A protein surface rich in lysine and arginine poses a double problem: a binder must accommodate the positive charges while fitting the nonpolar patches between them. Here that surface belongs to the ribonuclease P protein component from Bacillota, and the binder is an antibody Fv. All structures and binding effects are computed rather than measured, and may be mistaken.

Target: MEAANRLRKNEDFRKVYKEGNSIANKLLILYIKKNAFDYNRAGFTVSKKVGKSVIRSKVKRRMRESYRLNDSKLLQGYDLVFVARQGCNEATFQEIESALLHLIGKKKLLKK

Starting antibody: VH: QITLKESGPTLVKPTQTLTLTCTVSGFSLEDYNVHWIRQPPGKALEWLGVIYMGGYKKYNAAFMSRLTITKDNSKNQVVLTMNNMDPVDTATYYCARREILILALDYWGQGTLVTVSS VL: DIQMTQSPSSLSASVGDRVTITCKASQDIYNILAWYQQKPGKAPKLLIYDASIRETGVPDRFSGSGYGTDFTFTISSLQPEDIATYFCQQGLEDPYTFGQGTKLEIK

Backbone model:
């Protein structure tokens, strides 16, 4: 995932959170904001309640990789923040990927 | 110390408008969502609505025609306005906060009983 | 709306007893369920979120379990200060909905 397609600054995360629209499943919370670009930007947050630093880094990498592998399937023009829930500490890569795609589908962000 | 405190009239006549203020301390309204919930005597809690940290609102469809939630971040206040009050609206009204990363209401005010009667 | 059905509506038990309260959701809510304690005349207090995670400062005697539609809240050894009404809440979708509550009394 290219650097331009990633949310990094706290203020950009806050702008997405301020929009207020979220959806959740067993593993993830997704926050969405329409942006002014023709491409998506994605951010990834792992609560300290998920686990220790090593576990949080691993979960964050898995979310990022799951998103990167599926970005081409998505409608563009949105800022997206994925928040890992507690269950991610024991989740496989495939489970995190499935959870990510499920939320994207529920928000109707998949290309036909 | 995180606190929320509801204030406003305790008695309202039918058809009048209720205005309640939730004053918060120990956190910024720019960082947390605030919800309003009420509890009629002897009945289950009812979720009324939320004002998000960015100022957007969502209301329970059952109340949305007469419900308004606003806030003033600089005053640490969230305001609930409910029009056309009826005796069935007699309840204890609470404000509560939710942080972004947790799907539960972690701090509540003590509540204020609002009685609607002639 | 997701309906939450809680049982029993009231419960009387002795100090030291194990107390169990159940909550059923009308549809799958995963583990997005919270348990609250409301003592007479006081605000609700969050005890458990995500079905099983204790909030900071909540004693170990309080626990929760469940996934999907069926959830259980347990007090392993009832204490005198646990006199309260307990209720569940789903946080999956708006409007948030609550169980009817279980009034717990000490014999």
């Amino acid at each position: 995932m290219e650097a331009a397609n990633r949310l990094r600054k706290n203020e950009d995360f806050r702008k997405v959170y301020k929009e207020g629209n979220s959806i959740a499943n067993k593993l993830l919370i997704l926050y969405i904001k329409k942006n002014a670009f023709d491409y998506n930007r994605a951010g990834f947050t792992v609560s300290k309640k998920v686990g220790k630093s090593v576990i949080r880094s691993k979960v964050k990498r898995r979310m990022r990789e799951s998103y990167r592998l599926n970005d081409s399937k998505l409608l563009q023009g949105y800022d997206l923040v994925f928040v890992a829930r507690q269950g991610c500490n024991e989740a496989t890569f495939q489970e995190i990927e499935s959870a990510l795609l499920h939320l994207i589908g529920k928000k109707k962000l998949l290309k036909k | 110390q995180i606190t929320l405190k509801e204030s406003g009239p305790t008695l309202v006549k039918p058809t009048q408008t209720l205005t309640l203020t939730c004053t918060v301390s120990g956190f910024s309204l720019e960082d947390y969502n605030v919800h309003w919930i009420r509890q009629p005597p002897g009945k289950a809690l009812e979720w009324l609505g939320v004002i998000y940290m960015g100022g957007y609102k969502k209301y329970n469809a059952a109340f949305m025609s007469r419900l308004t939630i606003t806030k003033d971040n600089s005053k640490n206040q969230v305001v609930l306005t409910m029009n056309n009050m009826d005796p069935v609206d007699t309840a204890t009204y609470y404000c509560a906060r939710r942080e972004i990363l947790i799907l539960a209401l972690d701090y509540w005010g003590q509540g204020t009983l609002v009685t609607v009667s002639s | 709306d997701i309906q939450m059905t809680q049982s029993p509506s009231s419960l009387s038990a002795s100090v030291g007893d194990r107390v169990t309260i159940t909550c059923k959701a009308s549809q799958d809510i995963y583990n997005i369920l919270a348990w609250y304690q409301q003592k007479p005349g006081k605000a609700p207090k969050l005890l458990i979120y995500d079905a099983s995670i204790r909030e900071t400062g909540v004693p170990d005697r309080f626990s929760g379990s469940g996934y999907g539609t069926d959830f259980t809240f347990t007090i392993s050894s009832l204490q005198p200060e646990d006199i309260a009404t307990y209720f569940c809440q789903q946080g999956l979708e708006d409007p948030y909905t609550f169980g009817q509550g279980t009034k717990l009394e000490i014999k």

Numbering is sequential along each chain. Initially, heavy-chain D31 pairs with target R14, and heavy-chain residues 100 to 103 of CDR-H3 lie across the target's strands and reach K49. Light-chain N31, I32 and D50 gather around target R85. Each step makes swaps in the parent sequence, the best design so far.

Under heavy-chain Y52->L/I102->D, the interface is predicted to become much stronger. I102 only rests against target K49, whereas D102 adds a salt bridge, a plausible source of the gain. L52 loosens the contact with target G20, and heavy-chain L103 gains one with target A24. Heavy-chain R98 loses its hydrogen bond to target Y31, and light-chain E55 its bridge to K49. Both swaps carry forward.

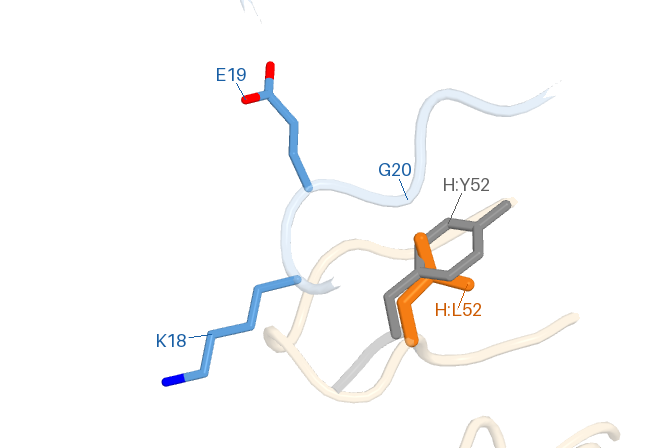
Heavy-chain Y52->L beside target K18, E19 and G20, with the old side chain gray, the new orange and the target blue. Here and below, any dashes link polar atoms that lie close in one sampled model; the text counts only contacts that most of the models share.

Heavy-chain M53->W/I100->F with light-chain Y49->F makes predicted binding deteriorate sharply versus the parent sequence. M53 and I100 both lean on target Y17, while Y49 is peripheral. Larger rings may crowd Y17, but the variant cannot be placed reliably.

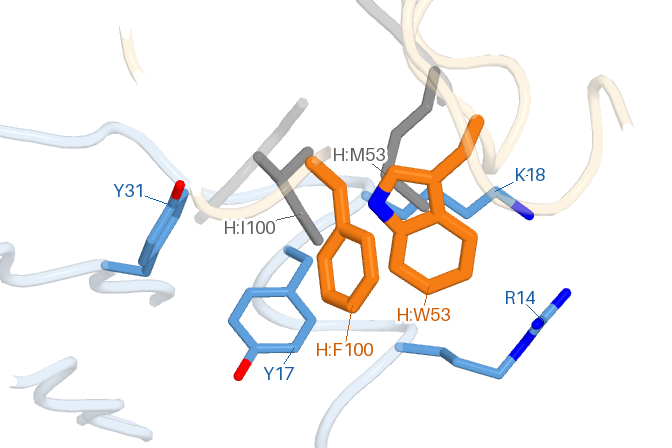
Heavy-chain M53->W/I100->F near target Y17, K18 and Y31.

For heavy-chain G54->E with light-chain I32->Y, predicted affinity is far down. G54 skims target K18 and I32 lies against target R85. The new arrangement is uncertain, though either position may lack room for a larger residue.

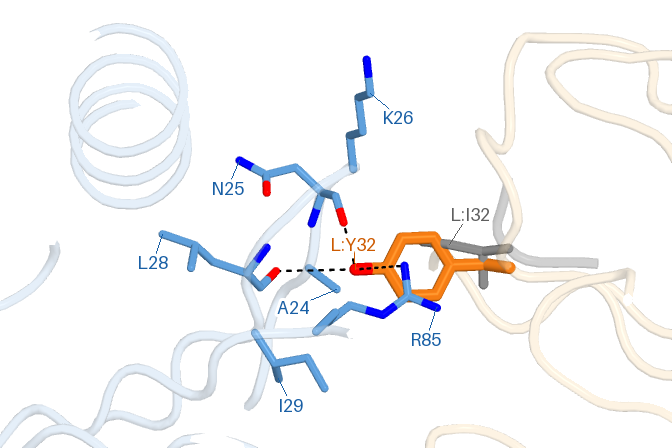
Light-chain I32->Y near target N25, I29 and R85.

If we introduce heavy-chain I100->V with light-chain D94->L, we see tighter predicted binding. Valine keeps the contact with target Y17 and the backbone hydrogen bond to target Y31, and neither residue at 94 steadily touches the target. The contacts leave the gain unexplained. Both swaps join the parent sequence.

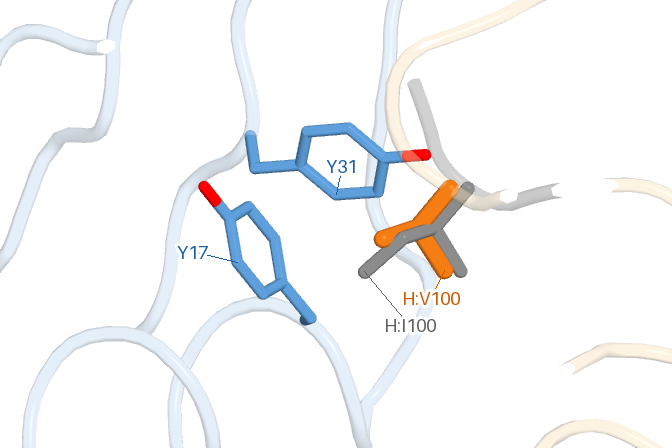
Heavy-chain I100->V beside target Y17 and Y31.

Heavy-chain M53->R/Y56->F/D102->Y is predicted to give a much worse binder. No dependable complex emerges, but tyrosine cannot keep the salt bridge to target K49. Arginine also brings positive charge near target K18, which both M53 and Y56 contact in the parent.

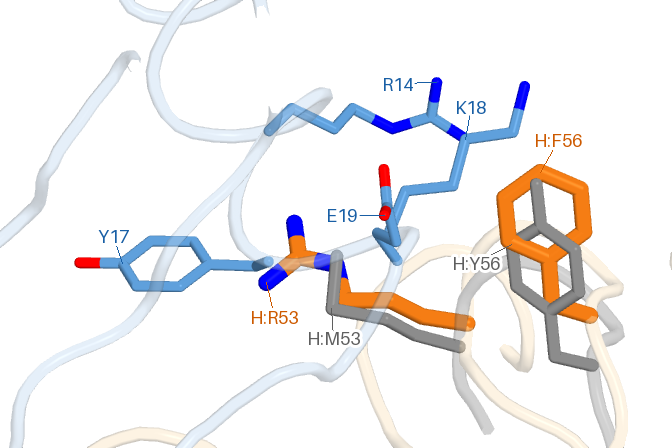
Heavy-chain M53->R/Y56->F near target Y17, K18 and E19.

With heavy-chain M53->Q/Y56->F/D102->W applied, binding is expected to be greatly reduced. The geometry is again unresolved. Glutamine is neutral, so positive charge at 53 cannot explain both results; losing methionine's packing, the Y56 hydroxyl or the bridge to target K49 could.

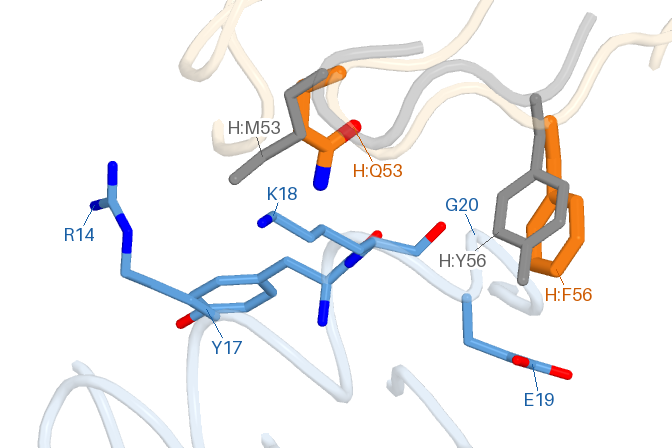
Heavy-chain M53->Q/Y56->F near target Y17, K18, E19 and G20.

Under heavy-chain L52->Y with light-chain Y30->T/L92->I, the modelled interface becomes weaker. Y52 meets target E19 and G20, and heavy-chain G54 gains a backbone hydrogen bond with target K18, while heavy-chain K58 loses its bond to G20. T30 only brushes target N25, where the ring of Y30 sits closely, and position 92 stays marginal. Added contacts in one loop need not improve the whole.

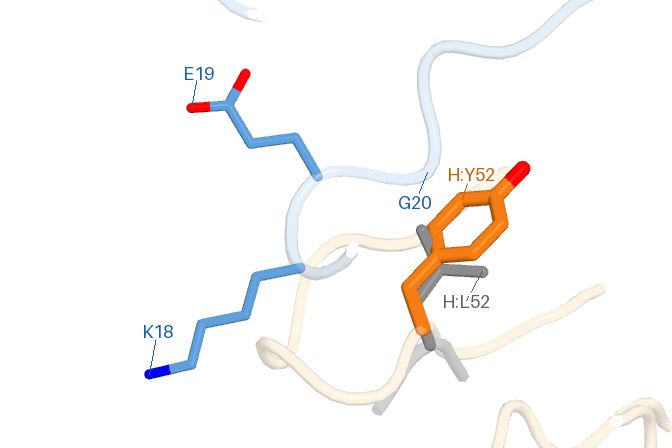
Heavy-chain L52->Y beside target K18, E19 and G20.

After heavy-chain R98->N/V100->I/L101->H, computed binding falls far below that of the parent sequence. H101 hydrogen-bonds to target T45 but gives up leucine's contact with target Y17, suggesting a poor fit to this largely nonpolar patch. I100 adds packing against target Y31, which N98 no longer reaches. Heavy-chain M53 and D102 also lose packing against target K18 and K49, respectively.

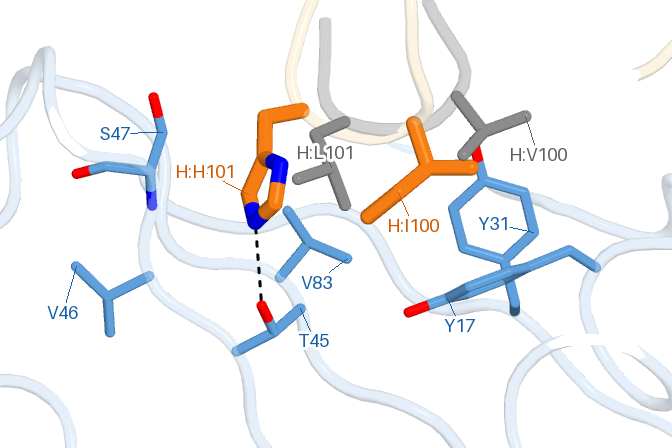
Heavy-chain V100->I/L101->H among target Y17, Y31, T45 and V83.

For heavy-chain G54->W/L101->I with light-chain N31->E, predicted affinity drops steeply. With no trustworthy structure, we can only list suspects: bulk beside target K18, altered branching against target T45 and V83, and disturbance of the hydrogen bond from N31 to target R85.

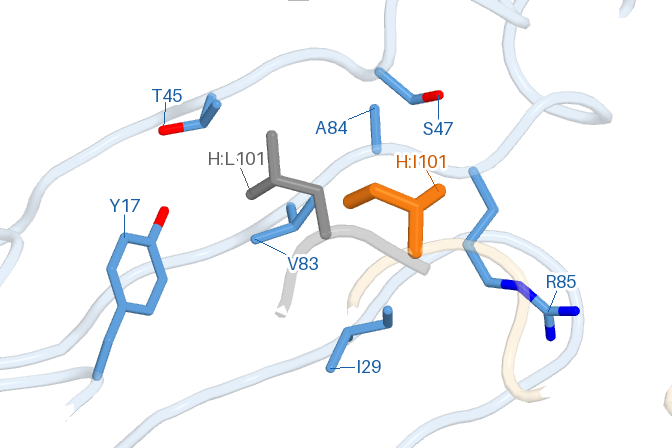
Heavy-chain L101->I among target Y17, T45, S47 and V83.

If we introduce heavy-chain V100->I/D102->M, the prediction is looser binding. Isoleucine keeps valine's contacts, and methionine still lies along target K49 but cannot form a salt bridge. This points to the value of charge at 102, although the swap at 100 may contribute.

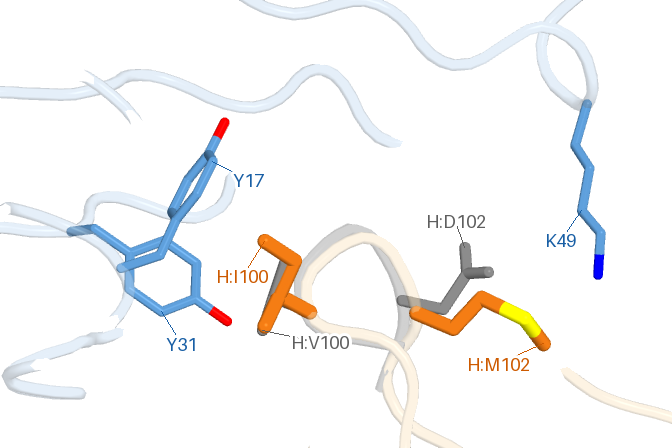
Heavy-chain V100->I/D102->M with target Y17, Y31 and K49.

Heavy-chain D31->M/L101->F with light-chain I53->S is expected to make a far poorer binder. The swaps remove the acid paired with target R14, enlarge the residue against target V83 and shrink the one against target Q86. The variant has no settled placement to help separate these effects.

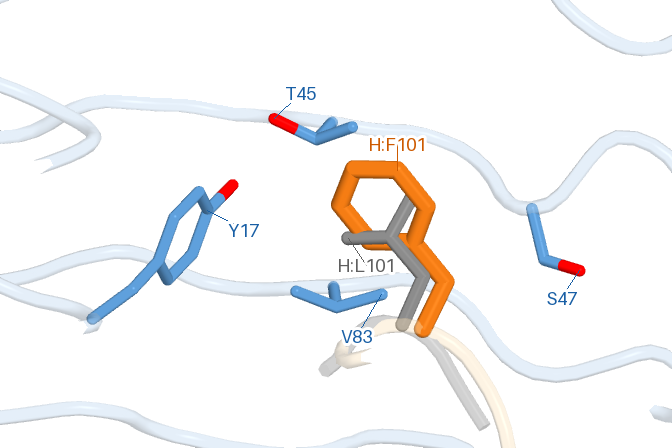
Heavy-chain L101->F among target Y17, T45, S47 and V83.

With heavy-chain D31->R/K58->M/D102->Y applied, predicted binding is much reduced. R31 faces target R14 with a like charge, and M58 cannot hydrogen-bond to the backbone of target G20. Y102 trades the bridge to target K49 for a hydrogen bond to target S47. Heavy-chain E30 and Y56 also lose contacts, and gains at target Y31 apparently fail to compensate.

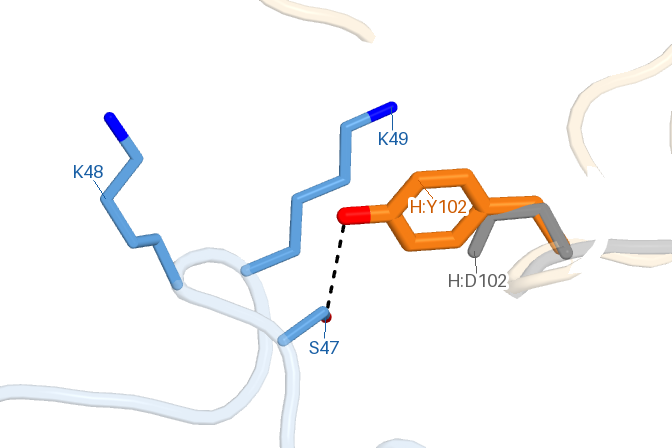
Heavy-chain D102->Y beside target S47, K48 and K49.

Under light-chain Y30->N/D50->S, the interface is predicted to become much weaker. S50 offers target R85 a neutral hydrogen bond in place of a salt bridge, and N30 only grazes target N25. Lost charge pairing and lost aromatic surface may both matter.

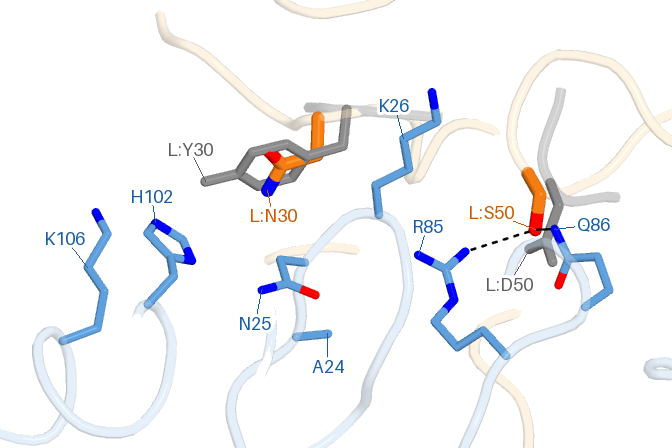
Light-chain Y30->N/D50->S near target N25, K26 and R85.

Heavy-chain R98->I with light-chain I32->R/L92->W makes computed binding deteriorate severely versus the parent sequence. R98 and L92 touch the target only lightly, whereas I32 sits against target R85. Arginine there could repel or crowd R85, and crowding would also fit the earlier tyrosine, but neither variant yields a reliable complex.

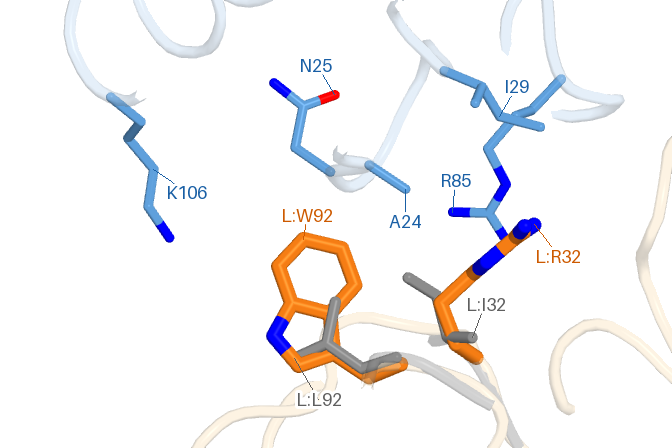
Light-chain I32->R/L92->W, laid onto the parent's pose, near target A24, I29 and R85.

For heavy-chain L52->G/K58->Q with light-chain E55->Q, predicted affinity is up. None of the new residues holds a steady target contact. The K58 hydrogen bond to target G20 goes, as does the E55 bridge to target K49, which has reappeared in the parent. Heavy-chain Y56 shifts from target K18 to G20, perhaps using room left by glycine, but the contacts do not clearly explain the gain. All three swaps carry forward.

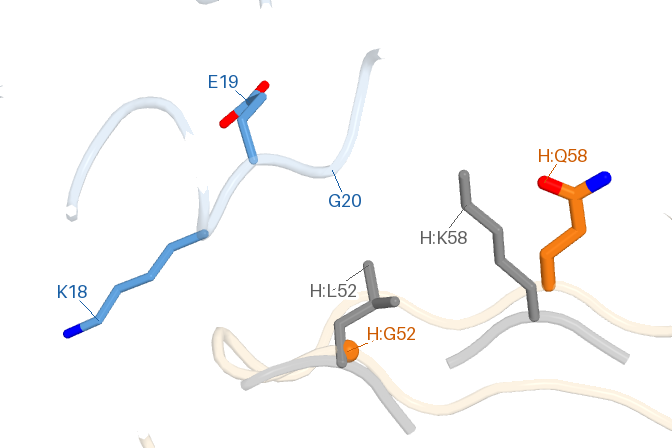
Heavy-chain L52->G/K58->Q beside target K18, E19 and G20.

If we introduce heavy-chain Y56->R/R98->N/D102->R, we see far looser predicted binding. The ring against target G20 and the acid paired with target K49 both become cations, while the swap at 98 alters a faint contact. Repulsion is a reasonable inference, though the bound geometry is uncertain.

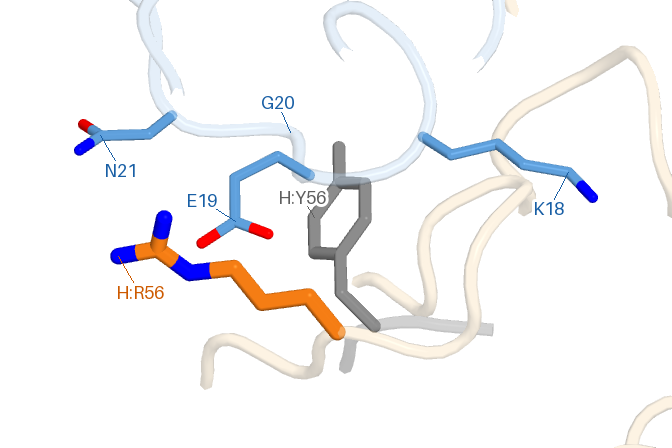
Heavy-chain Y56->R near target K18, E19, G20 and N21.

Heavy-chain M53->H/L101->Y is modelled as a much worse binder. Both original side chains are nonpolar and adjoin target Y17. Rigid, more polar rings probably fit less well, but there is no firm structure to confirm it.

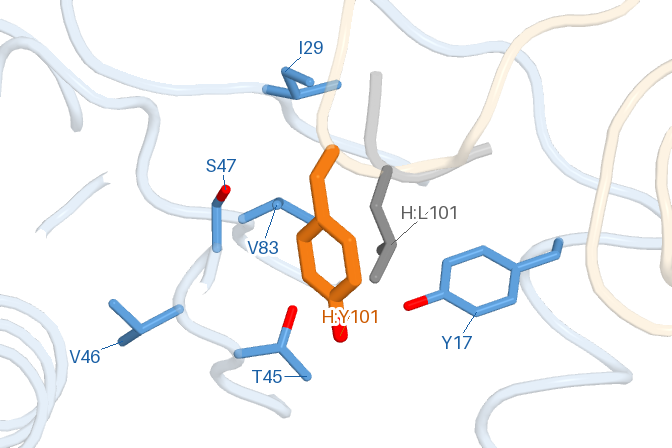
Heavy-chain L101->Y among target Y17, T45, S47 and V83.

With heavy-chain G54->A and light-chain N31->I/D50->E applied, expected binding is greatly reduced. Isoleucine cannot supply the side-chain hydrogen bond to target R85, glutamate keeps its partner charge but changes the reach, and alanine adds bulk near target K18. The complex is too uncertain to assign blame.

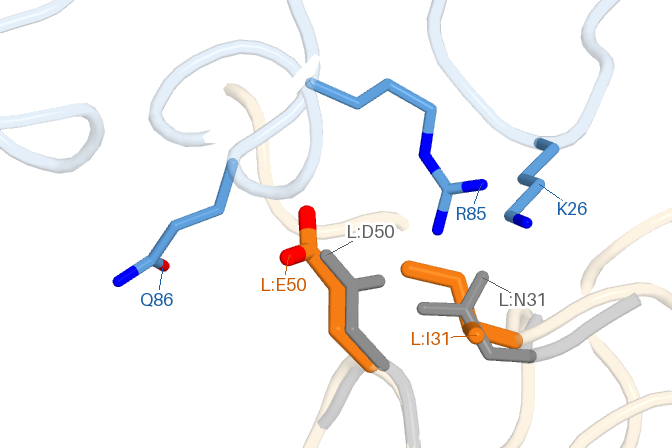
Light-chain N31->I/D50->E, laid onto the parent's pose, near target K26, R85 and Q86.

The best-ranked design carries heavy-chain Y52->G/K58->Q/I100->V/I102->D and light-chain E55->Q/D94->L. Its interface is modelled with confidence, and it is predicted to bind far better than the start.

Its sequence: VH: QITLKESGPTLVKPTQTLTLTCTVSGFSLEDYNVHWIRQPPGKALEWLGVIGMGGYKQYNAAFMSRLTITKDNSKNQVVLTMNNMDPVDTATYYCARREVLDLALDYWGQGTLVTVSS VL: DIQMTQSPSSLSASVGDRVTITCKASQDIYNILAWYQQKPGKAPKLLIYDASIRQTGVPDRFSGSGYGTDFTFTISSLQPEDIATYFCQQGLELPYTFGQGTKLEIK

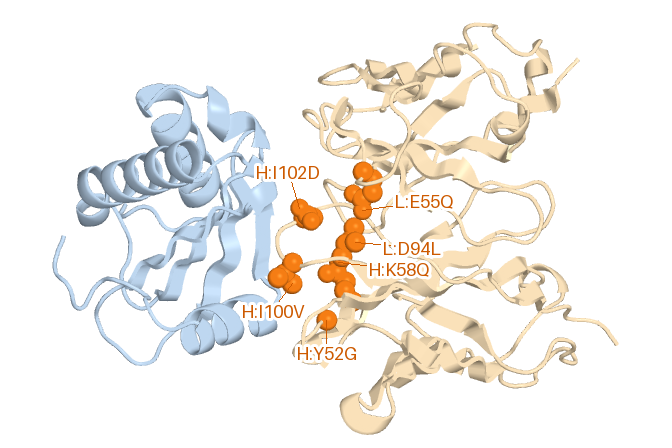
The whole final complex, with the target pale blue, the binder pale orange and side chains that differ from the start as orange spheres.

The predictions favor acids facing the target's cations: aspartates at heavy-chain 31 for R14, heavy-chain 102 for K49 and light-chain 50 for R85. Between these, they favor moderately sized nonpolar side chains, with heavy-chain M53, V100 and L101 around target Y17, and heavy-chain L103 against target A24, I29 and R85. Light-chain Y30 supplies a ring for target N25 and K26, while light-chain N31 and I32 give R85 a hydrogen bond and a nonpolar rest. Glycine appears to suit heavy-chain 52 and 54.

Because every step combines swaps, these preferences remain inferences. On that footing, the predictions argue against neutralizing or reversing the three aspartates, putting rings at heavy-chain 53, 100 or 101, shrinking light-chain Y30, and disturbing the light-chain residues around target R85.